This report follows a nanobody (VHH) modelled against a STAS domain-containing protein from Paracoccaceae. STAS domains are best known from sulfate transporters and bacterial anti-sigma factor antagonists.

Target sequence: MPLSCWNERGTGELPSDHLFHGGRMTTLALAPRLDLMHAEHACTEIRACAGQDLVLDAGRVTHLGALGLQILLAAARSWRDAGLALTISPRSTAFDDALVLFGLPLAALQSEGVA

Starting nanobody sequence: EVQLLESGGGLVQAGDSLRLSCAASGRTDSLYVAGWFRQAPGKEREFVAAINLLDGNTYYADSVKGRFTISRDNAKNTVYLQMNSLKPEDTAIYYCAASPVKYDGGGFRPSDFKYWGQGTQVTVSS

Predicted structure:
């Protein structure tokens, strides 16, 4: 069940019209629930921040399911391909518990970018 | 997908107080920052106050510090601006703004906010 937000050739090009906000750190708050009903909205919001280093604040996440994880994995791949940093911080206990449940290391959901 | 509705504007005398409200509806559970801007006739929209909806930290333009207070009621998805000791130069259309994205460093710019209300007029007569 792929999400349409990342099913096109999204790894090829991210929108560049959002590249600069004065060189400031950009942080996007993830919604509390990242399930089927909310996953595509989260994907859209993450893609709107493309072209820059990004922090995802997962501190209020209460539910992270398989679709939410697919979105975050795809985002990490896209940021990695672009050479940009993607960090998930802070994280709720529920977020970290979901990573354990699905057997995923945090590093799989992040990108260090290039210096 | 987020709609903001301001209320509470009106005509008051210098020295009076007024409270503005901004009710958010739609997909509000990812909003990170909310704030108020104002625009006097012939001038650019200028920052007034902002609040981080997660940690509660507040920020004010120098021209309103000590007179205006921004606050929130997360249960009602509403942000308030309490305006005390109003002056004629506070006369403007006041706009509520909100965004799921926060930018650290620098000030608050209108371009930093994704969602905007329609505005409410505040007129302070001398």
């Amino acid at each position: 069940m792929p999400l349409s937000c990342w099913n096109e050739r999204g790894t090829g090009e991210l929108p560049s019209d959002h590249l600069f906000h004065g060189g400031r750190m950009t942080t996007l708050a993830l919604a509390p629930r990242l399930d089927l009903m909310h996953a595509e909205h989260a994907c859209t919001e993450i893609r709107a921040c493309a072209g820059q280093d990004l922090v995802l604040d997962a501190g209020r996440v209460t539910h992270l399911g398989a679709l939410g994880l697919q979105i975050l994995l795809a985002a990490a791949r896209s940021w990695r391909d672009a050479g940009l940093a993607l960090t998930i911080s802070p994280r709720s206990t529920a977020f970290d518990d979901a990573l354990v449940l699905f057997g995923l290391p945090l590093a799989a959901l992040q990108s260090e970018g290039v210096a | 997908e987020v709609q903001l509705l301001e209320s509470g504007g009106g005509l008051v005398q210098a020295g009076d107080s007024l409270r503005l409200s901004c009710a958010a509806s739609g997909r509000t559970d990812s909003l990170y920052v909310a704030g108020w801007f104002r625009q006097a006739p012939g001038k650019e929209r200028e920052f007034v106050a902002a609040i981080n909806l997660l940690d509660g930290n507040t920020y004010y333009a120098d021209s309103v510090k000590g007179r205006f207070t921004i606050s929130r009621d997360n249960a009602k998805n509403t942000v308030y601006l309490q305006m005390n000791s109003l002056k004629p130069e506070d006369t403007a259309i006041y706009y509520c703004a909100a965004s799921p994205v926060k930018y650290d460093g620098g000030g608050f710019r209108p371009s930093d906010f994704k969602y905007w209300g329609q505005g409410t007029q505040v007129t302070v007569s001398s």

No laboratory data enter this account; every structure, contact and ranking is a computed prediction. Residues are numbered sequentially along each chain, not by an antibody scheme.

The starting design is modelled on a surface formed by target strand residues Thr26 to Ala29 and Asp57, the helix carrying His38, His41, Glu45 and Cys49, and nearby loops containing Arg24, Met25, Ala31, Pro32 and Arg60. Binder CDR3 supplies most contacts. The backbones of its Pro100, Lys102 and Asp104 pair with the backbones of target Ala29, Thr27 and Met25, while Asp112 and Lys114 form salt bridges with target Arg24 and Glu45. CDR1 covers the other side: Arg27 meets His41, Tyr32 packs across the strand and hydrogen-bonds to Asp57, and the backbones of Asp29, Ser30 and Leu31 reach Arg60. From CDR2, Leu54 rests against Arg60. Each candidate below alters the parent sequence, meaning the best-ranked design so far.

The first candidate combines tyrosine 32 to histidine in CDR1 with tyrosine 103 to histidine in CDR3. In the parent sequence, Tyr32 packs on target Thr27, Leu28, Ala29 and Asp57 and hydrogen-bonds to Asp57; Tyr103 packs on His21, Arg24 and Thr26 and hydrogen-bonds to His21. The pair greatly underperforms in silico, and the parent sequence stands. Neither histidine has a dependable modelled placement, so the contacts cannot say which swap is responsible.

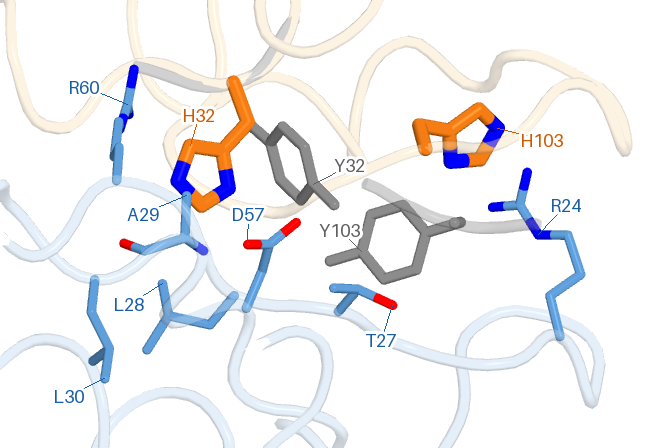
Tyrosine 32 to histidine and tyrosine 103 to histidine, laid onto the earlier design's pose, with old side chains gray, new ones orange and target residues including Arg24, Thr27 and Asp57 blue. Throughout, dashed lines are the polar contacts of just the one model drawn; a bond that most other predictions lack is treated as absent in the text.

Next come arginine 27 to tyrosine in CDR1 and glycine 107 to tyrosine in CDR3. Arg27 packs on and hydrogen-bonds to target His41, while Gly107 uses its backbone to hydrogen-bond to Arg24. This candidate ranks worse, leaving the parent sequence unchanged. The new tyrosines are not placed reliably, and the paired result does not separate their effects.

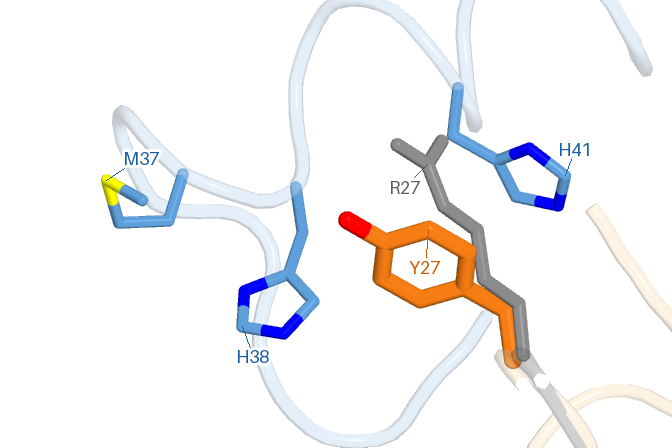
Arginine 27 to tyrosine, drawn with target Met37, His38 and His41.

Another candidate carries tyrosine 32 to asparagine and lysine 102 to tyrosine. Tyr32 has the strand packing and Asp57 hydrogen bond already described; Lys102, in CDR3, is held to Thr27 by a backbone-to-backbone hydrogen bond. The predicted effect is strongly negative, and neither swap is kept. With both new residues uncertain in the model, the cause remains open.

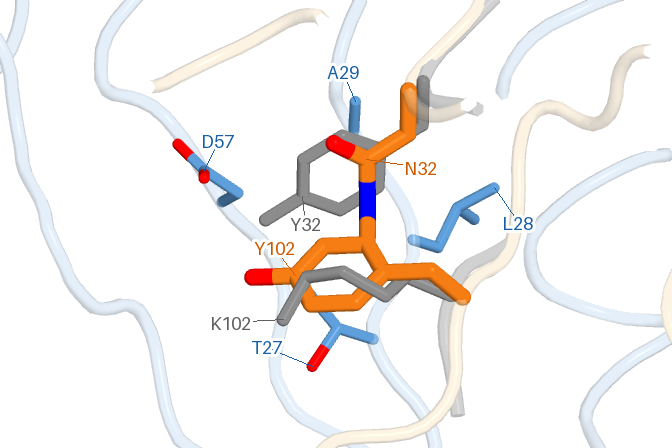
Tyrosine 32 to asparagine and lysine 102 to tyrosine, drawn with target Thr27, Leu28, Ala29 and Asp57.

Tyrosine 32 to leucine is then joined by aspartate 112 to valine. The first replaces the aromatic residue over the strand; the second replaces the CDR3 partner in a salt bridge with target Arg24. By the score, the candidate is far inferior to the parent sequence, which is retained. No trustworthy new contacts emerge. Uncharged valine cannot maintain the salt bridge, a probable contributor, though the leucine may matter too.

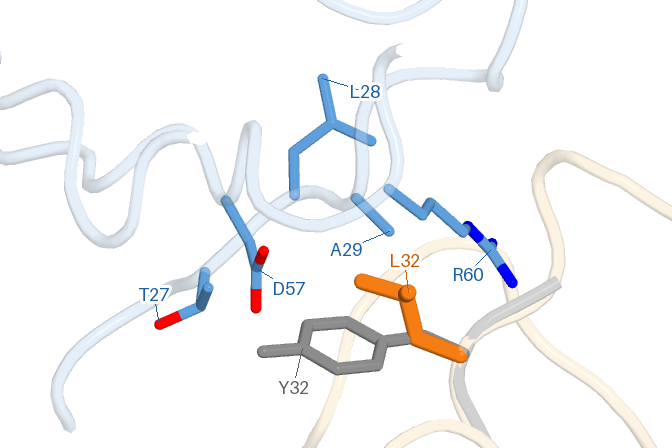
Tyrosine 32 to leucine, laid onto the earlier design's pose, with target Thr27, Leu28, Ala29, Asp57 and Arg60.

Two CDR1 swaps follow: arginine 27 to serine and serine 30 to alanine. Arg27 engages His41; Ser30 packs on Ala31 and hydrogen-bonds to Arg60 through its backbone. The combination is inferior by the score and is not carried forward. Its new side chains lack a firm modelled position. Serine is much shorter than arginine, so reduced reach toward His41 may contribute, but the pair does not isolate that effect.

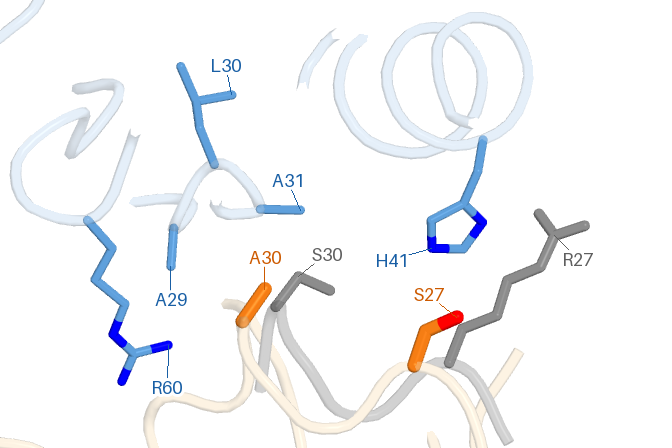
Serine 30 to alanine and arginine 27 to serine, drawn with target residues including Ala31, His41 and Arg60.

The next candidate has tyrosine 32 to lysine and arginine 109 to tyrosine. Besides altering the strand contact at Tyr32, it replaces CDR3 Arg109, which packs on target Arg24 despite their matching positive charges. It ranks far worse, so the parent sequence persists. The model gives no secure contacts for either replacement. A charged lysine may suit the largely nonpolar surface around Leu28 and Ala29 poorly; removing the like charge at 109 does not rescue the pair.

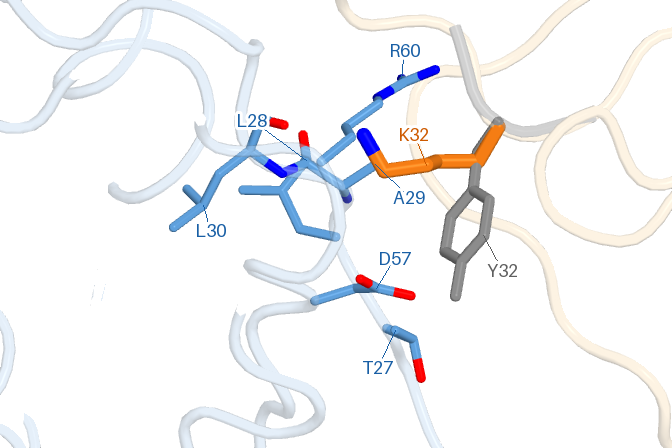
Tyrosine 32 to lysine, laid onto the earlier design's pose, with target residues including Leu28, Ala29 and Asp57.

Aspartate 29 to phenylalanine and tyrosine 103 to proline are tried together. Asp29 in CDR1 packs on Pro32 and hydrogen-bonds to Arg60 through its backbone, whereas Tyr103 contacts His21, Arg24 and Thr26. In silico, the candidate underperforms by a wide margin and is set aside. Its altered residues cannot be placed with confidence. Proline lacks both tyrosine's aromatic ring and its polar group, which may weaken the contact at 103, but the swap at 29 could also be harmful.

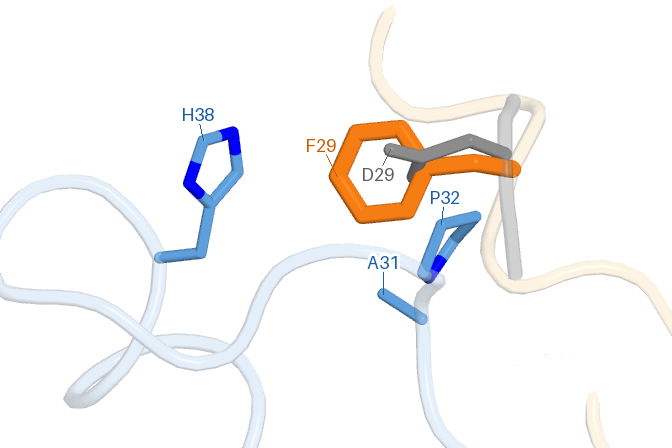
Aspartate 29 to phenylalanine, laid onto the earlier design's pose, with target Ala31, Pro32 and His38.

Within CDR3, lysine 102 to phenylalanine is paired with glycine 107 to tyrosine. Lys102 has its backbone pairing with Thr27, and Gly107 has its backbone hydrogen bond to Arg24. This candidate outperforms the parent sequence in silico, and both swaps are carried forward. Phe102 preserves the Thr27 pairing. Tyr107 keeps the backbone bond while its side chain packs on and hydrogen-bonds to Arg24 and also hydrogen-bonds to the backbone of Gly22. These contacts outnumber the losses, Ser30's bond to Arg60 and Arg109's packing on Arg24. Tyrosine's polar aromatic side chain plausibly helps, although the two swaps are not separated.

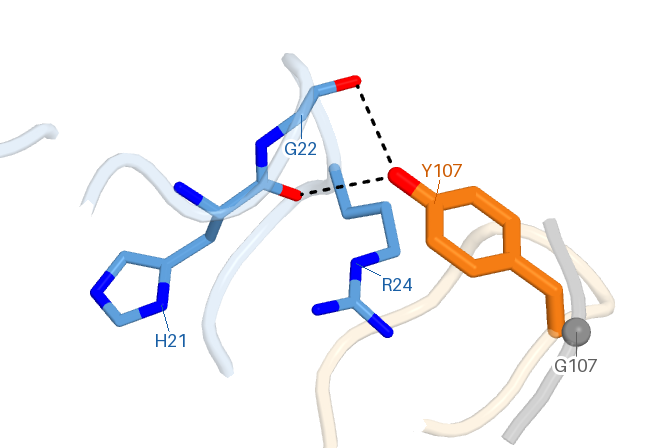
Glycine 107 to tyrosine, drawn with target His21, Gly22 and Arg24.

Serine 30 to arginine is introduced alongside proline 100 to glutamate. Ser30 now packs only on Ala31; Pro100, in CDR3, packs on Leu28 and pairs backbone to backbone with Ala29. The predicted effect is strongly negative, and the parent sequence is unchanged. Neither new side chain settles into a reliable position. Placing a negative charge beside nonpolar Leu28 is a likely drawback, but arginine 30 may share the blame.

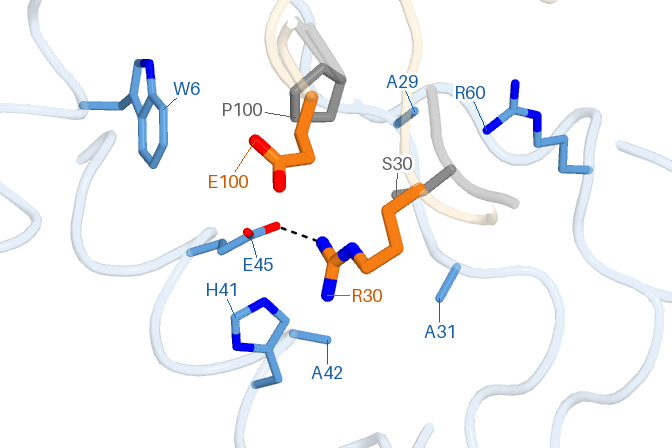
Serine 30 to arginine and proline 100 to glutamate, drawn with target residues including Ala29, Ala31, Glu45 and Arg60.

A single swap, tyrosine 115 to valine, tests a CDR3 position that only grazes target Glu45. The candidate ranks worse and is not retained. Val115 makes no lasting target contact, while two neighboring interactions vanish: Tyr107's side-chain hydrogen bond to Arg24 and Lys114's salt bridge with Glu45. Losing these polar contacts may explain the decline better than the slight contact at 115 itself.

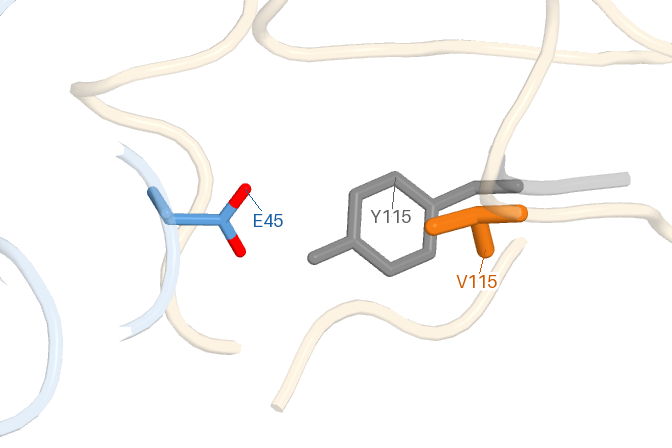
Tyrosine 115 to valine, drawn with target Glu45.

In CDR1, aspartate 29 to tryptophan accompanies tyrosine 32 to asparagine. Asp29 contacts Pro32 and Arg60, and Tyr32 spans the strand as far as Asp57. The pair is far inferior by the score, and the parent sequence remains in place. Predicted positions for both replacements are unreliable. Tryptophan is much larger than aspartate and may be difficult to accommodate, but the pair leaves its individual effect unknown.

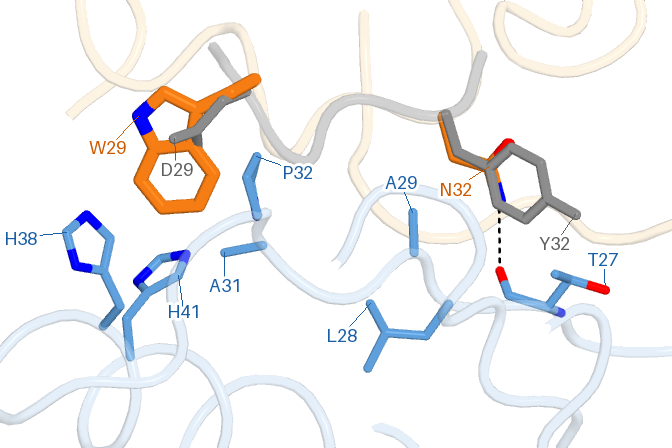
Aspartate 29 to tryptophan and tyrosine 32 to asparagine, drawn with target residues including Leu28, Pro32 and His41.

Tyrosine 103 to phenylalanine comes with glycine 105 to serine. Tyr103 now packs on His21, Arg24 and Thr26 without a listed hydrogen bond, and Gly105 lightly brushes Arg24. A large drop in silico keeps this candidate from replacing the parent sequence. The model finds no settled arrangement for either residue. Phenylalanine lacks tyrosine's polar group, but the contacts do not show why the pair fares so poorly.

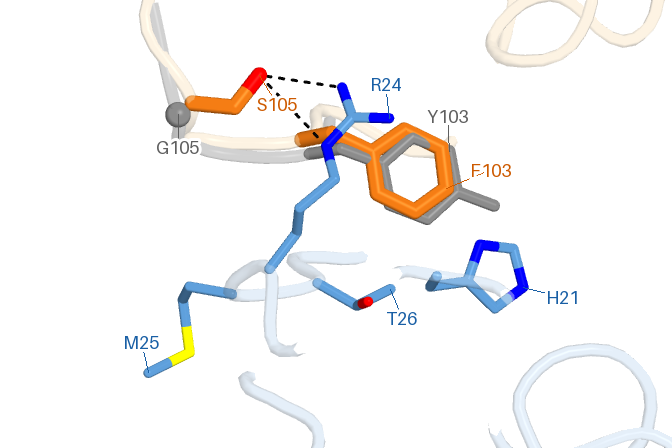
Tyrosine 103 to phenylalanine and glycine 105 to serine, drawn with target His21, Arg24, Met25 and Thr26.

Both CDR3 salt bridges are altered by aspartate 112 to tyrosine and lysine 114 to histidine. Asp112 pairs with target Arg24, and Lys114 with target Glu45. The candidate ranks far worse; neither swap enters the parent sequence. No dependable replacement contacts are predicted. Tyrosine lacks aspartate's negative charge, and histidine is less reliably positive than lysine, so weakened charge pairing is a reasonable inference for the combination.

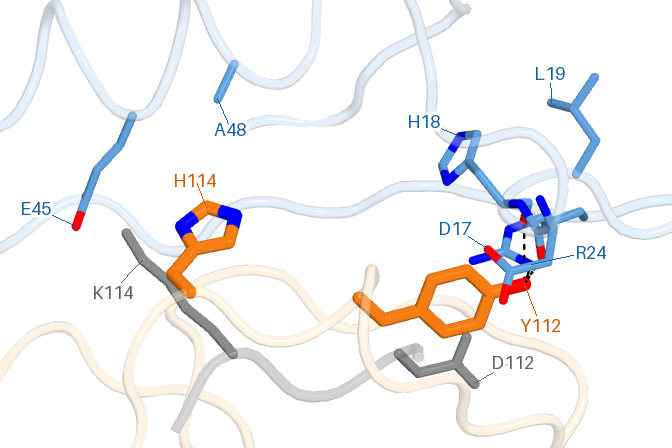
Aspartate 112 to tyrosine and lysine 114 to histidine, drawn with target residues including Arg24 and Glu45.

Phenylalanine 102 to tryptophan is tested alone. Phe102 contacts target Thr27 through the backbone pairing. This swap is superior by the score and joins the parent sequence. Trp102 maintains that pairing, while neighboring Asp104 gains packing on Met25 and a side-chain hydrogen bond to its backbone. The larger aromatic side chain may favor this local arrangement.

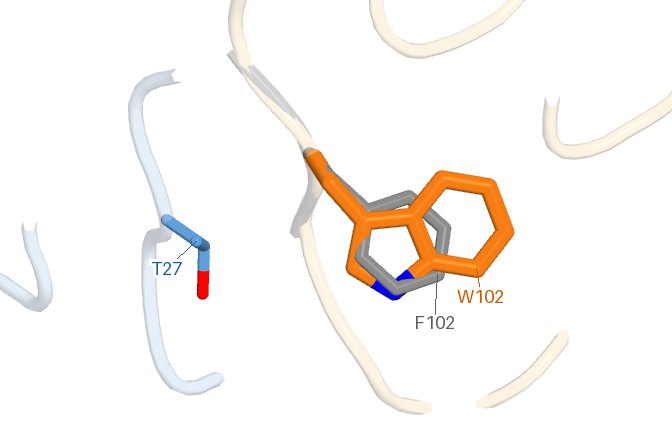
Phenylalanine 102 to tryptophan, drawn with target Thr27.

The same position then changes from tryptophan 102 to serine, again alone. Trp102 has the backbone pairing with Thr27. The predicted effect is strongly negative, so tryptophan stays. Ser102 has no well-supported placement. Losing the large aromatic side chain is the likely problem, even though the only contact listed at 102 is through the backbone.

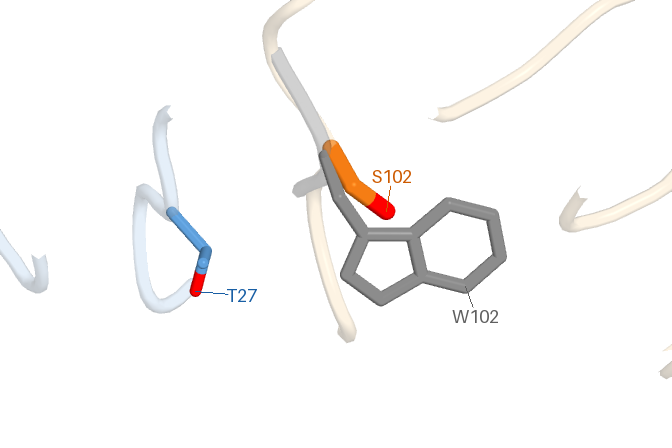
Tryptophan 102 to serine, drawn with target Thr27.

Tyrosine 103 to histidine and tyrosine 115 to histidine form the next pair. Tyr103 packs on His21, Arg24 and Thr26; Tyr115 has only faint contact with His41 and Glu45. The candidate ranks better, and both histidines are carried forward. His103 packs on Arg24 and Thr26 and hydrogen-bonds to Thr26, giving up His21. His115 has no persistent target contact. Histidine's polar aromatic ring plausibly suits position 103, but the gain belongs to the pair.

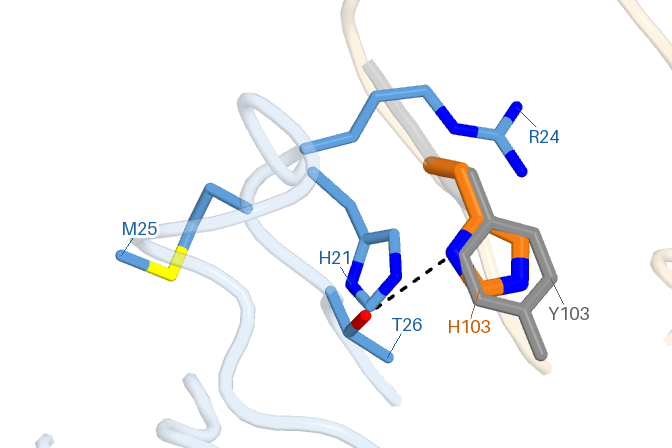
Tyrosine 103 to histidine, drawn with target His21, Arg24, Met25 and Thr26.

Back in CDR1, serine 30 to valine is combined with tyrosine 32 to alanine. Ser30 packs on Ala29 and Ala31 and makes a backbone hydrogen bond to Arg60; Tyr32 packs on Thr27 and Ala29 and hydrogen-bonds to Asp57. Together the swaps outperform the parent sequence in silico and are retained. Val30 keeps the Ala31 packing, and Ala32 only skims Ala29. Elsewhere, Leu54 now packs on Asp57 and Trp102 on Thr27. Smaller alanine may make room for these contacts, which would offset those lost.

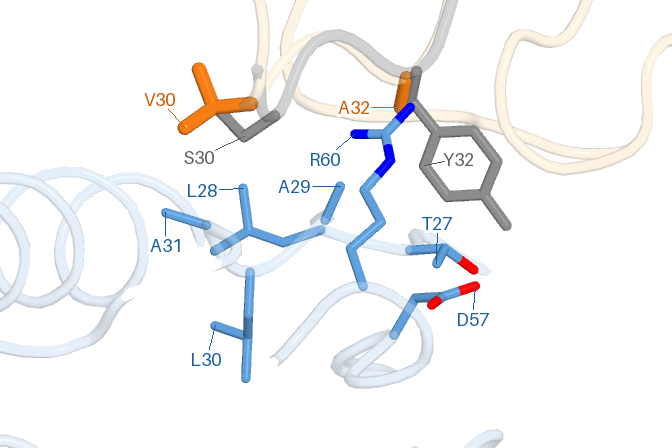
Serine 30 to valine and tyrosine 32 to alanine, drawn with target residues including Thr27, Ala29, Ala31 and Asp57.

Leucine 54 to methionine in CDR2 is paired with proline 100 to aspartate in CDR3. Leu54 packs on Asp57; Pro100 packs on Leu28 and pairs with the Ala29 backbone. The candidate greatly underperforms, and the parent sequence is kept. Neither substitution yields a convincing modelled contact. Aspartate puts a charge where proline offers a nonpolar surface to Leu28, a plausible liability, though methionine's contribution is unresolved.

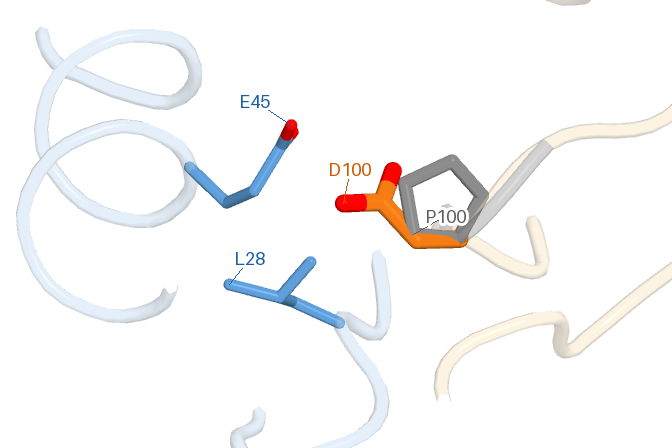
Proline 100 to aspartate, laid onto the earlier design's pose, with target Leu28 and Glu45.

The best-ranked design is therefore the parent sequence from before that candidate. It carries valine 30, alanine 32, tryptophan 102, histidine 103, tyrosine 107 and histidine 115, ranks far better than the starting design, and has a confidently predicted interface.

Best-ranked nanobody sequence: EVQLLESGGGLVQAGDSLRLSCAASGRTDVLAVAGWFRQAPGKEREFVAAINLLDGNTYYADSVKGRFTISRDNAKNTVYLQMNSLKPEDTAIYYCAASPVWHDGGYFRPSDFKHWGQGTQVTVSS

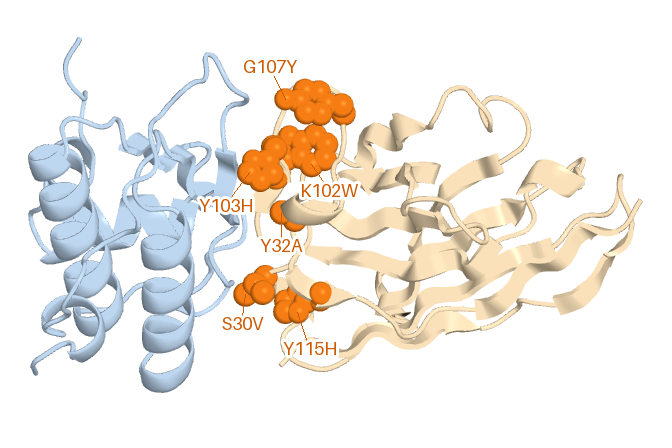
The whole final complex, with the target pale blue, the binder pale orange and side chains that differ from the start shown as orange spheres.

The predictions favor a binder whose CDR3 lines up with the target strand from Met25 to Ala29. Position 102 gives the clearest lesson: a large aromatic side chain is preferred, with tryptophan ranking above phenylalanine and serine far below tryptophan in single swaps. Position 100 appears to need a compact, nonpolar residue against Leu28; both acidic replacements fare badly, though always with a partner swap. At 103, a polar aromatic residue is the best-supported choice, but histidine appears in both a poor pair and a favorable one, so context matters.

Around target Arg24, tyrosine 107 and an acidic residue at 112 are favored, while lysine 114 complements Glu45. Removing these charges is best avoided, although no single swap tests either one. Position 115 needs little direct contact, yet valine there is unfavorable on its own.

In CDR1, the predictions support keeping Arg27 near the helix and Asp29 beside Pro32, and avoiding a bulky aromatic at 29, again with uncertainty from paired swaps. Small, nonpolar valine 30 and alanine 32 work as a pair; histidine, asparagine, leucine and lysine at 32 appear only in poorly ranked pairs. Leucine 54 remains the supported CDR2 choice, without an isolated test.